# Editing a minibinder against an allophanate hydrolase domain protein

Our starting design is a 72-residue minibinder that lays two helices against its target, an allophanate hydrolase C-terminal domain-containing protein from Actinomycetes.

Target: MSDDVVLMFVNGQAMRGGSLNDALAGARYLGAVRTAPRYRFFSFGDVFPGLARVAEGGWPVPGEIYEVSYTDLRENLLPREPAELELSVIELEDGRGSLSMVCRRPPVPGDPVREITAPGGWREHRSATADHL

Starting design: EEFEFSFEEFVKNFEKDKDGRNELIVKLYRKFRKKKLSSSEIGKVFKDLEKLRNMSIESMKKFVEKIIESLQ

Folding the sequences together gives this model.
Amino acid sequence: MSDDVVLMFVNGQAMRGGSLNDALAGARYLGAVRTAPRYRFFSFGDVFPGLARVAEGGWPVPGEIYEVSYTDLRENLLPREPAELELSVIELEDGRGSLSMVCRRPPVPGDPVREITAPGGWREHRSATADHL
Amino acid sequence: EEFEFSFEEFVKNFEKDKDGRNELIVKLYRKFRKKKLSSSEIGKVFKDLEKLRNMSIESMKKFVEKIIESLQ
Repeated sequence: MSDDVVLMFVNGQAMRGGSLNDALAGARYLGAVRTAPRYRFFSFGDVFPGLARVAEGGWPVPGEIYEVSYTDLRENLLPREPAELELSVIELEDGRGSLSMVCRRPPVPGDPVREITAPGGWREHRSATADHL
Repeated sequence: EEFEFSFEEFVKNFEKDKDGRNELIVKLYRKFRKKKLSSSEIGKVFKDLEKLRNMSIESMKKFVEKIIESLQ
């Protein structure tokens, strides 16, 4: 059975320089992109982030897009993703639909999450918070 | 290759089993790609999928049946 490639958007620890990027070692990096302005972005203990689709108040969240084999996605990336996230298809700023991890449940008040508002997304957020540790 | 699908497994995996949901999402994405839907068209099909997490099991089955019909 031939192994198809899929489009995968990542915007947390699977980005270049992140702790999960080695799961994408066999994937083809296609560049930096942003989501359509229909998502908000949340930090889970500053360990990993997650997208949540919203009706309003969304913004174009930065990330990276890869062409990933189905085998690598299923065997190397998805098992390492946090339990709080699940696979979905998101809209990119240019209209493409891409596989991506999203919040399994939209955050509610009282959850141990903080909204990420840094325009540079996870990379900027991590840099800012690491400086204040 | 022909997509095999079980509603009982879909409902169980979608509601309770993250790994089963992930597998289903990838299989549907690949199936739509093989039917030559553009990435934008695929995005529209899946836009309503996020609404399912707040629906009853019965509504979820009806939505999945419509998706499967669109794949025929």

The binder's first helix runs along the target strand around Leu87 and reaches target Tyr70 and Val6. Its second helix covers target Val89, and both helices offer an arginine to target Glu86. Every structure and outcome here comes from computation, and none from an assay.

## p.Glu50Tyr and p.Arg53Met

In the second helix, Glu50 hydrogen-bonds to target Ser88, while binder Arg53 pairs with target Glu86 and bonds to the target's Arg104 backbone. Is replacing both an upgrade?

No, a predicted downgrade. The variant cannot be placed reliably, but methionine cannot form a salt bridge, which may contribute.

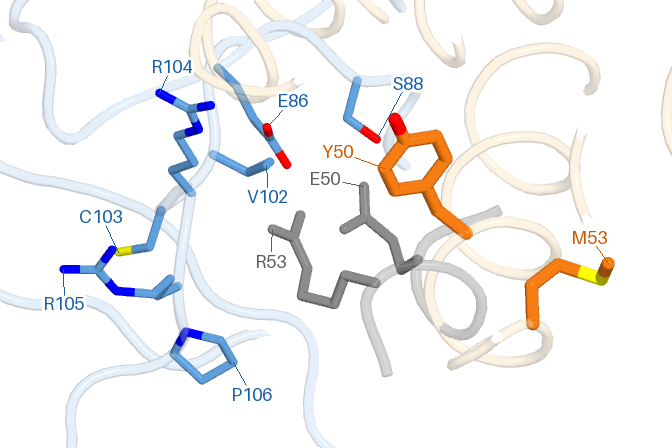
Edits p.Glu50Tyr and p.Arg53Met overlaid on the parent pose near target Glu86 and Ser88, with old side chains gray, new ones orange and target residues blue. These views use one predicted model apiece and draw its polar contacts as dashes; the discussion ignores those that don't recur across predictions.

## p.Glu23Met, p.Tyr29Leu, p.Arg33Lys and p.Phe46Ile

Glu23 engages target Tyr70 and Arg74, Tyr29 rests against target Val6 and Leu99, and Phe46 covers target Val89. Arg33 has no lasting partner. Is this set a gain or a loss for binding?

Seemingly a loss, as modelled. No clear pose emerges, though shedding polar bonds and aromatic surface together is a plausible cost.

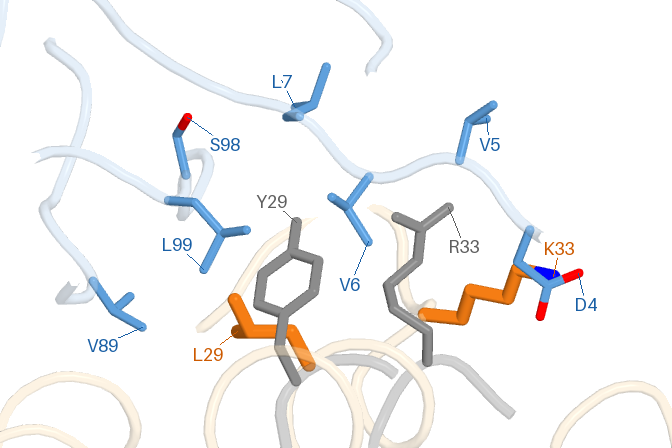
Edits p.Tyr29Leu and p.Arg33Lys near target Asp4, Val6 and Leu99.

## p.Glu23Leu, p.Arg30Tyr, p.Lys34His and p.Arg53Tyr

Binder Glu23, Arg30 and Arg53 form salt bridges with target Arg74, Asp4 and Glu86 respectively, and Lys34 grazes target Asp4. What is the consequence of replacing them?

Reduced binding is predicted. The new contacts are uncertain, but these largely neutral replacements presumably cannot satisfy the target's charges.

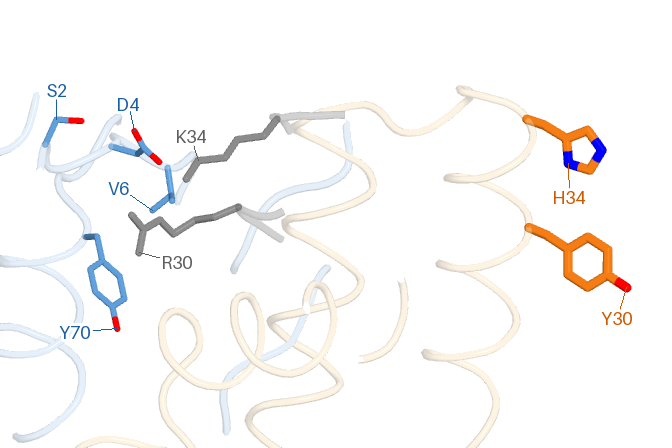
Edits p.Arg30Tyr and p.Lys34His overlaid on the parent pose near target Asp4 and Tyr70.

## p.Glu23Leu and p.Tyr29Gln

Glu23 pairs with target Arg74, while Tyr29 meets target Val6 and Leu99. Briefly, what do these edits do to binding?

They impair it in the prediction, leaving the placement unresolved. A greasy residue at a polar site and a polar residue at a greasy one may both be mismatched.

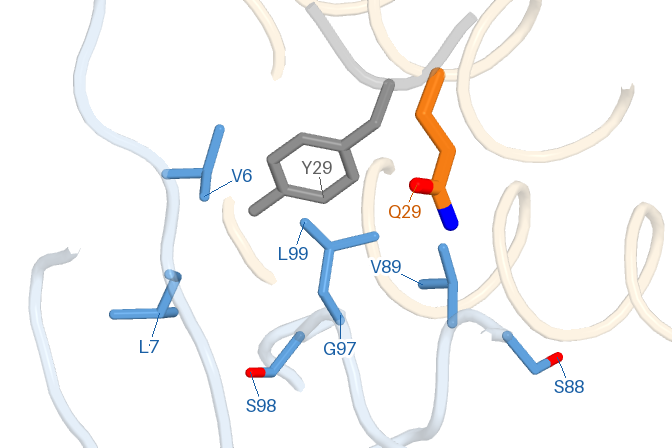
Edit p.Tyr29Gln overlaid on the parent pose near target Val6 and Leu99.

## p.Arg30Leu and p.Glu50Ala

Arg30 touches target Asp4 and Tyr70, and Glu50 bonds to target Ser88 beside the like charge of target Glu86. Which way does affinity move?

Downward, as computed, with no dependable pose. Any relief from repulsion apparently fails to repay the lost polar contacts.

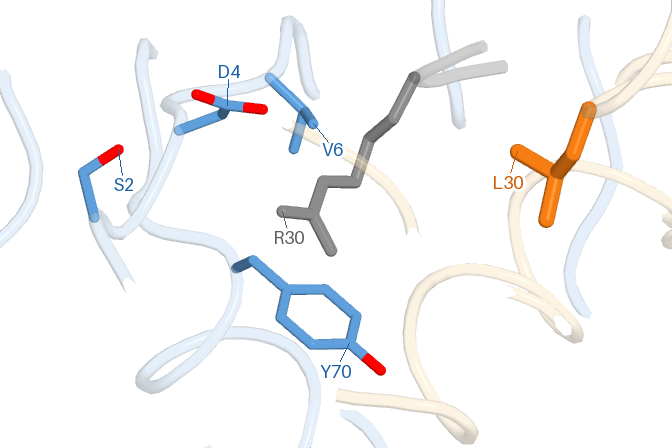
Edit p.Arg30Leu overlaid on the parent pose near target Asp4 and Tyr70.

## p.Tyr29Trp and p.Arg53Asn

Tyr29 hydrogen-bonds to the target's Gly97 backbone, and binder Arg53 reaches target Glu86. Is a larger ring plus a short amide an upgrade?

No, a modelled downgrade. The docking is uncertain; tryptophan may crowd its site, or asparagine may leave the target's acid unsatisfied.

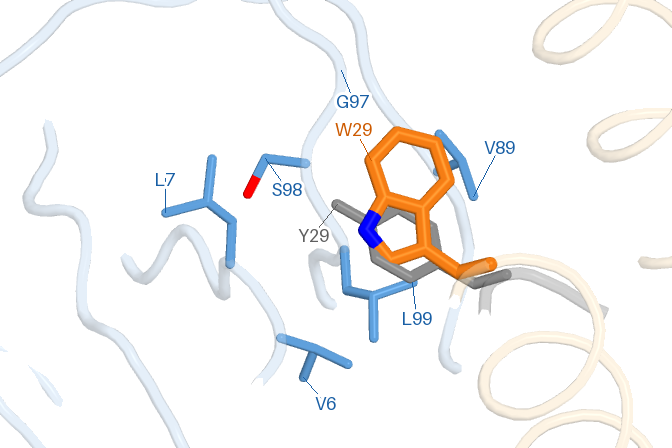
Edit p.Tyr29Trp near target Val6, Gly97 and Leu99.

## p.Glu23Trp and p.Tyr29His

Glu23 bonds to target Tyr70 and Arg74, and Tyr29 to target Gly97. Would you expect a gain or a loss?

The prediction suggests a loss, without a trustworthy pose. Tryptophan gives up the charge, and histidine may be too short to stand in for tyrosine.

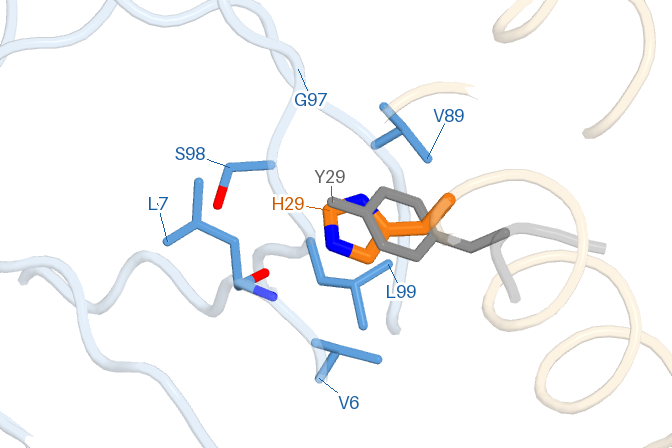
Edit p.Tyr29His near target Val6, Gly97 and Leu99.

## p.Asn22Trp, p.Val26Met, p.Ile42Val and p.Glu50His

Asn22 bonds to the target's Leu87 backbone, Val26 meets target Tyr70, Ile42 brushes target Val89, and Glu50 bonds to target Ser88. What follows for binding?

Reduced binding, by computation. Without a settled pose, crowding by tryptophan against the strand is only one possibility.

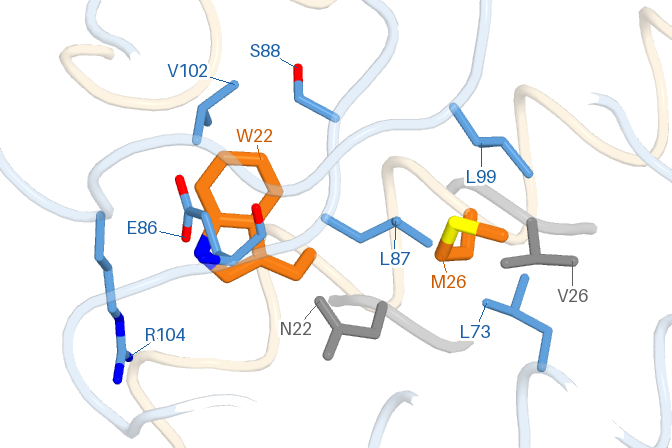
Edits p.Asn22Trp and p.Val26Met overlaid on the parent pose near target Leu73 and Leu87.

## p.Asn22Tyr and p.Tyr29Phe

Asn22 and Tyr29 hydrogen-bond to the target backbone, at Leu87 and Gly97 respectively. What does this pair of edits do to binding?

It is predicted to impair it. No firm placement results, perhaps because both the amide and the hydroxyl making those bonds are removed. The starting design is still the parent sequence.

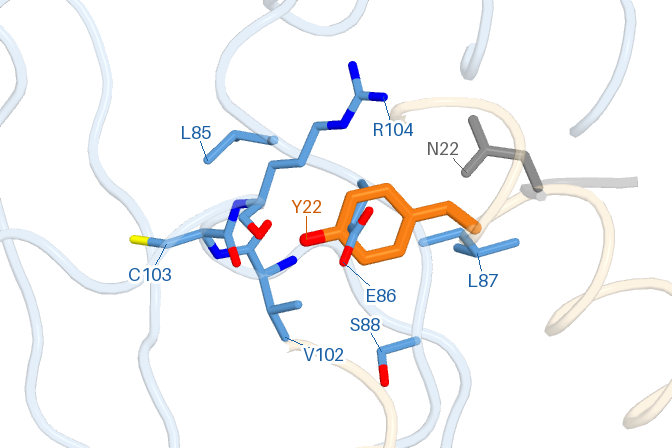
Edit p.Asn22Tyr overlaid on the parent pose near target Glu86 and Leu87.

## p.Gly43Leu and p.Lys47Glu

In the second helix, Gly43 scarcely reaches target Val89 and Gly97, and Lys47 sits near the target's own positive Arg53. Where does affinity go?

Upward, in the prediction, and both edits enter the parent sequence. Leu43 nestles against target Val89, Ile90, Glu91 and Gly97. Glu47 forms a salt bridge with target Arg38 and lies against target Arg53. Filling a gap and reversing an unfavorable charge could each help; this trial cannot separate them.

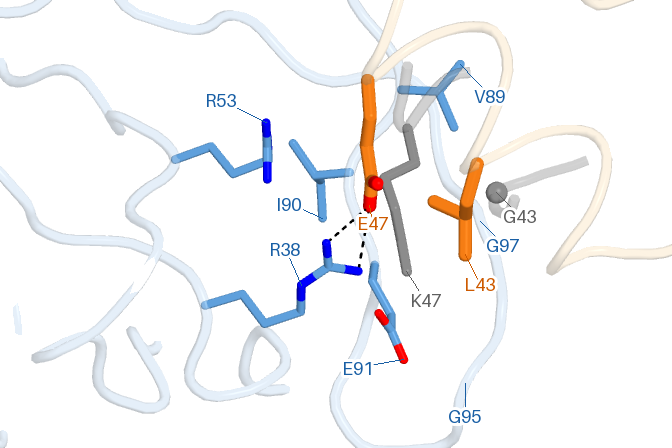
Edits p.Gly43Leu and p.Lys47Glu near target Arg38, Arg53 and Val89.

## p.Tyr29Phe and p.Phe46Ile

Both old rings touch target Val89, and Tyr29 also bonds to target Gly97. Is trimming them an upgrade?

No, a computed downgrade. The binder shifts, and although both new side chains find ample packing, the hydrogen bonds to target Gly97 and, from Asn22, to target Leu87 disappear. Packing seemingly does not compensate.

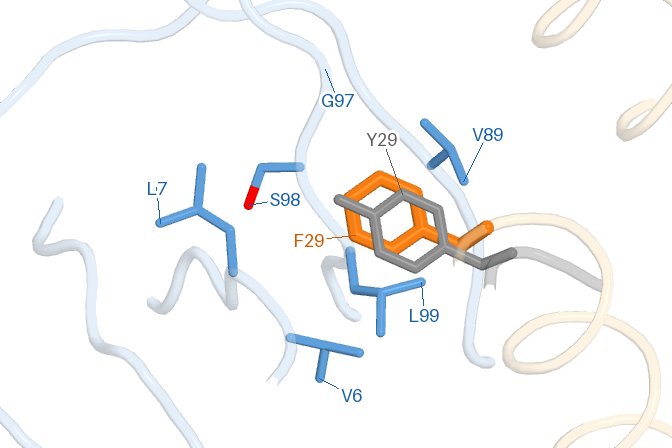
Edit p.Tyr29Phe near target Val6, Val89 and Gly97.

## p.Leu43Ala and p.Arg53Ala

Leu43 covers the patch around target Val89, while binder Arg53 meets target Glu86 and Pro106. Are alanines here a gain or a loss?

Seemingly a loss of predicted binding. The pose is indeterminate, but methyl groups probably replace neither the packing nor the charge pair.

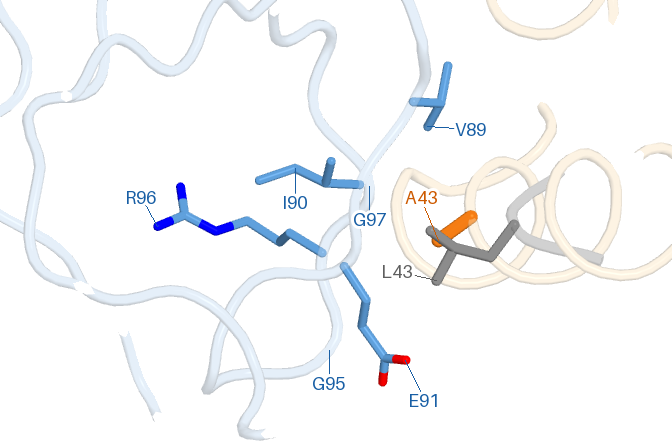
Edit p.Leu43Ala near target Val89, Ile90 and Glu91.

## p.Lys18Arg, p.Asn22Gln, p.Leu43Lys and p.Glu50Asp

Lys18, Asn22 and Glu50 hydrogen-bond to target Glu81, Leu87 and Ser88 respectively, and Leu43 lies over target Val89. What is the net consequence?

Essentially unaltered binding is predicted, so the parent sequence stays. In a shifted pose, Arg18 bonds to the target's Pro82 backbone and Gln22 touches target Leu78 and Leu87, while Lys43 and Asp50 find no regular partners. Fresh contacts along the first helix may offset the losses.

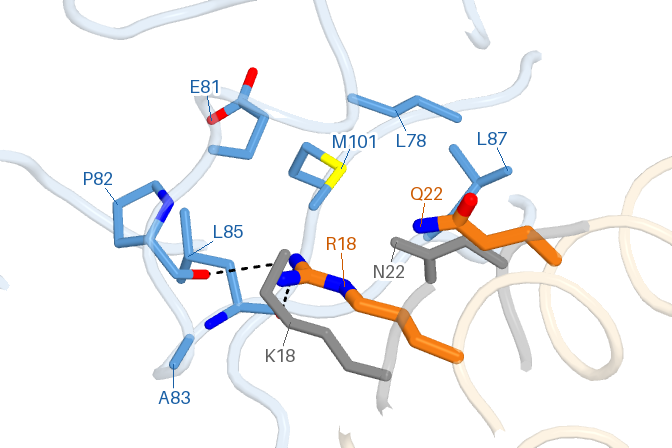
Edits p.Lys18Arg and p.Asn22Gln near target Leu78, Pro82 and Leu87.

## p.Glu23Pro and p.Arg53Pro

Binder Glu23 and Arg53, one in each helix, pair with target Arg74 and Glu86. What do prolines do to binding?

They impair it severely, as modelled, and no credible pose remains. Proline removes the charges and lacks the backbone NH that helices rely on, so both helices may distort.

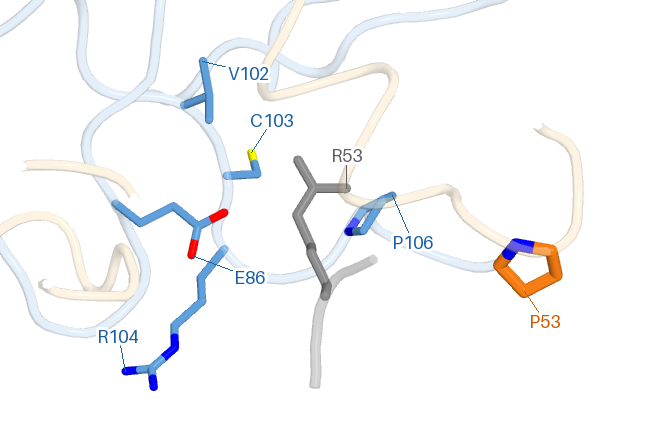
Edit p.Arg53Pro overlaid on the parent pose near target Glu86 and Pro106.

## p.Asn22Leu, p.Phe46Met, p.Glu50Tyr and p.Arg53Tyr

The old residues line one target strand, touching its Leu87, Val89, Ser88 and Glu86 respectively. Which direction does affinity take?

Steeply downward, by prediction. The contacts cannot be assigned, but bulky or greasy replacements probably suit this strand's polar groups poorly.

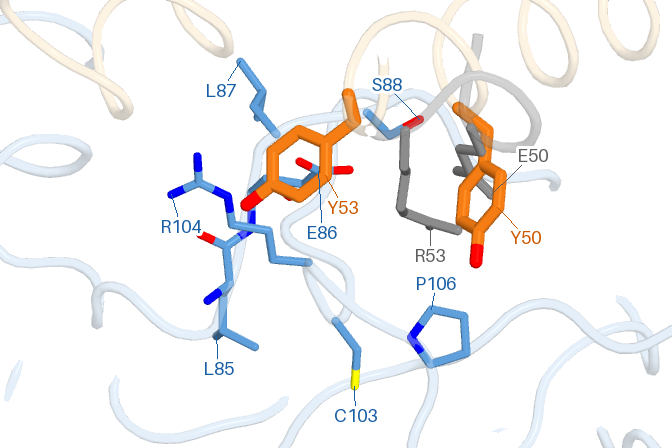
Edits p.Glu50Tyr and p.Arg53Tyr overlaid on the parent pose near target Glu86 and Ser88.

## p.Lys18Arg and p.Arg30Lys

In the first helix, Lys18 touches the target loop at Glu81 and Ala83, and Arg30 leans on target Tyr70. Is this exchange an upgrade?

Yes, a predicted upgrade, and both edits carry forward. Arg18 bonds to the target backbone at Glu81, Pro82 and Leu85 and rests against target Glu86 and Arg104, while Lys30 meets target Val6. Arginine's fan of hydrogen-bond donors plausibly suits the loop's carbonyls, though neither edit is tested alone.

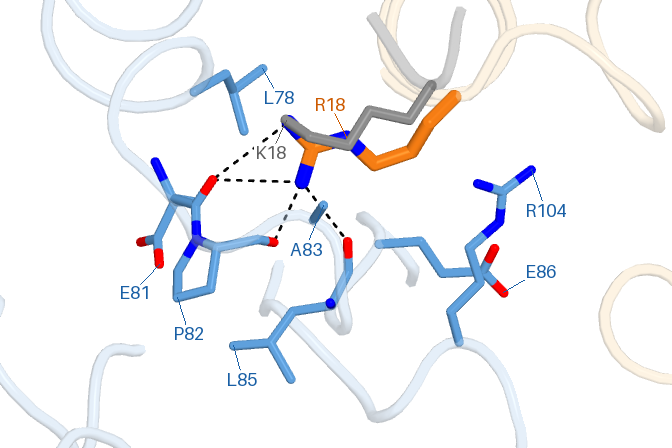
Edit p.Lys18Arg near target Glu81, Pro82 and Leu85.

## p.Asn22Ala and p.Tyr29Phe

Asn22 and Tyr29 still hold the target backbone at Leu87 and Gly97. Is this variant a gain or a loss?

Seemingly a large loss, as computed. Ala22 only skims target Leu78 and Leu87. Phe29 keeps the ring's packing without its hydrogen bond, and Arg18 loses part of its grip. The backbone bonds likely keep the whole helix in register.

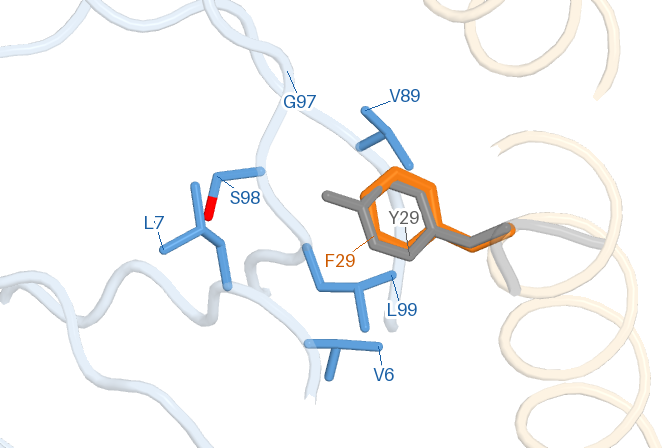
Edit p.Tyr29Phe near target Val6, Gly97 and Leu99.

## p.Ile25Val and p.Ser39Arg

Ile25 sits against target Leu87 and Ser88, and Ser39 lightly touches target Gly95 through Gly97. How would you sum up the effect?

Reduced binding is predicted. Yet Val25 keeps the same neighbors, and Arg39 gains a salt bridge with target Glu91. The contacts do not explain this result.

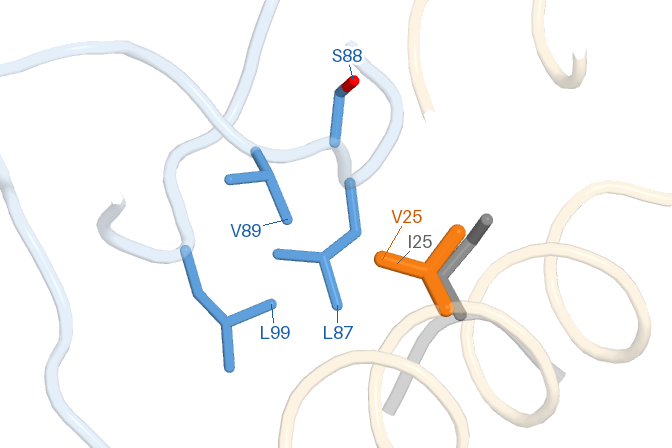
Edit p.Ile25Val near target Leu87 and Ser88.

## p.Asp19Glu, p.Ile42Met, p.Phe46Ile and p.Glu50Asp

Asp19 has no consistent target partner, Ile42 grazes target Val89, Phe46 presses on it, and Glu50 bonds to target Ser88. What do these edits do to binding?

They improve it in the prediction, and all are kept. Met42 reaches target Val89 and Gly97, Ile46 stays on target Val89, and Glu19 remains free. Asp50 loses the hydrogen bond and sits near the like charge of target Glu86. A closer hydrophobic fit may outweigh that cost, but no single edit can take the credit.

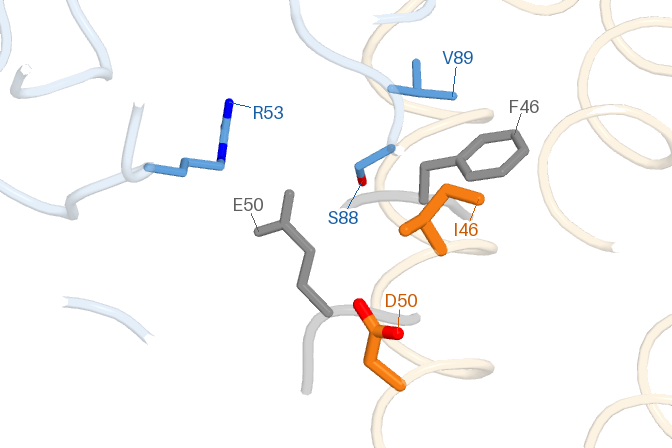
Edits p.Phe46Ile and p.Glu50Asp near target Arg53, Ser88 and Val89.

## What this target wants

That trial yields the best design overall, predicted to be far better than the start, with moderate confidence in its interface. It carries p.Lys18Arg, p.Asp19Glu, p.Arg30Lys, p.Ile42Met, p.Gly43Leu, p.Phe46Ile, p.Lys47Glu and p.Glu50Asp.

Final design: EEFEFSFEEFVKNFEKDREGRNELIVKLYKKFRKKKLSSSEMLKVIEDLDKLRNMSIESMKKFVEKIIESLQ

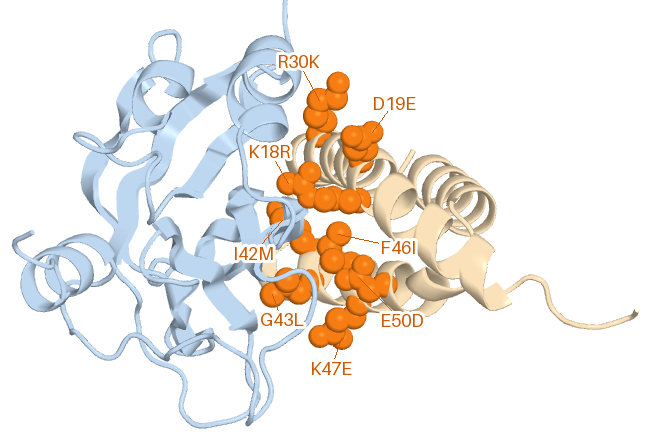
The final complex, with the target pale blue, the binder pale orange and side chains that differ from the start as orange spheres.

The predictions favor a first helix whose side chains hydrogen-bond to the target's backbone: Arg18 at the loop around target Pro82, Arg21 and Asn22 at target Leu87, and Tyr29 at target Gly97. Binder Ile25 and Val26 supply packing between them.

On the second helix, they favor nonaromatic hydrophobic residues around target Val89, here Met42, Leu43 and Ile46. They also favor matched charges, with binder Arg21 and Arg53 facing target Glu86, and binder Lys30 facing target Asp4.

They disfavor helical prolines, bulky rings at binder positions 22 and 50, and replacing binder Tyr29, Arg53 or Glu23, although Glu23 shows no steady contact in the final pose. Because every trial combines edits, each of these preferences remains an inference.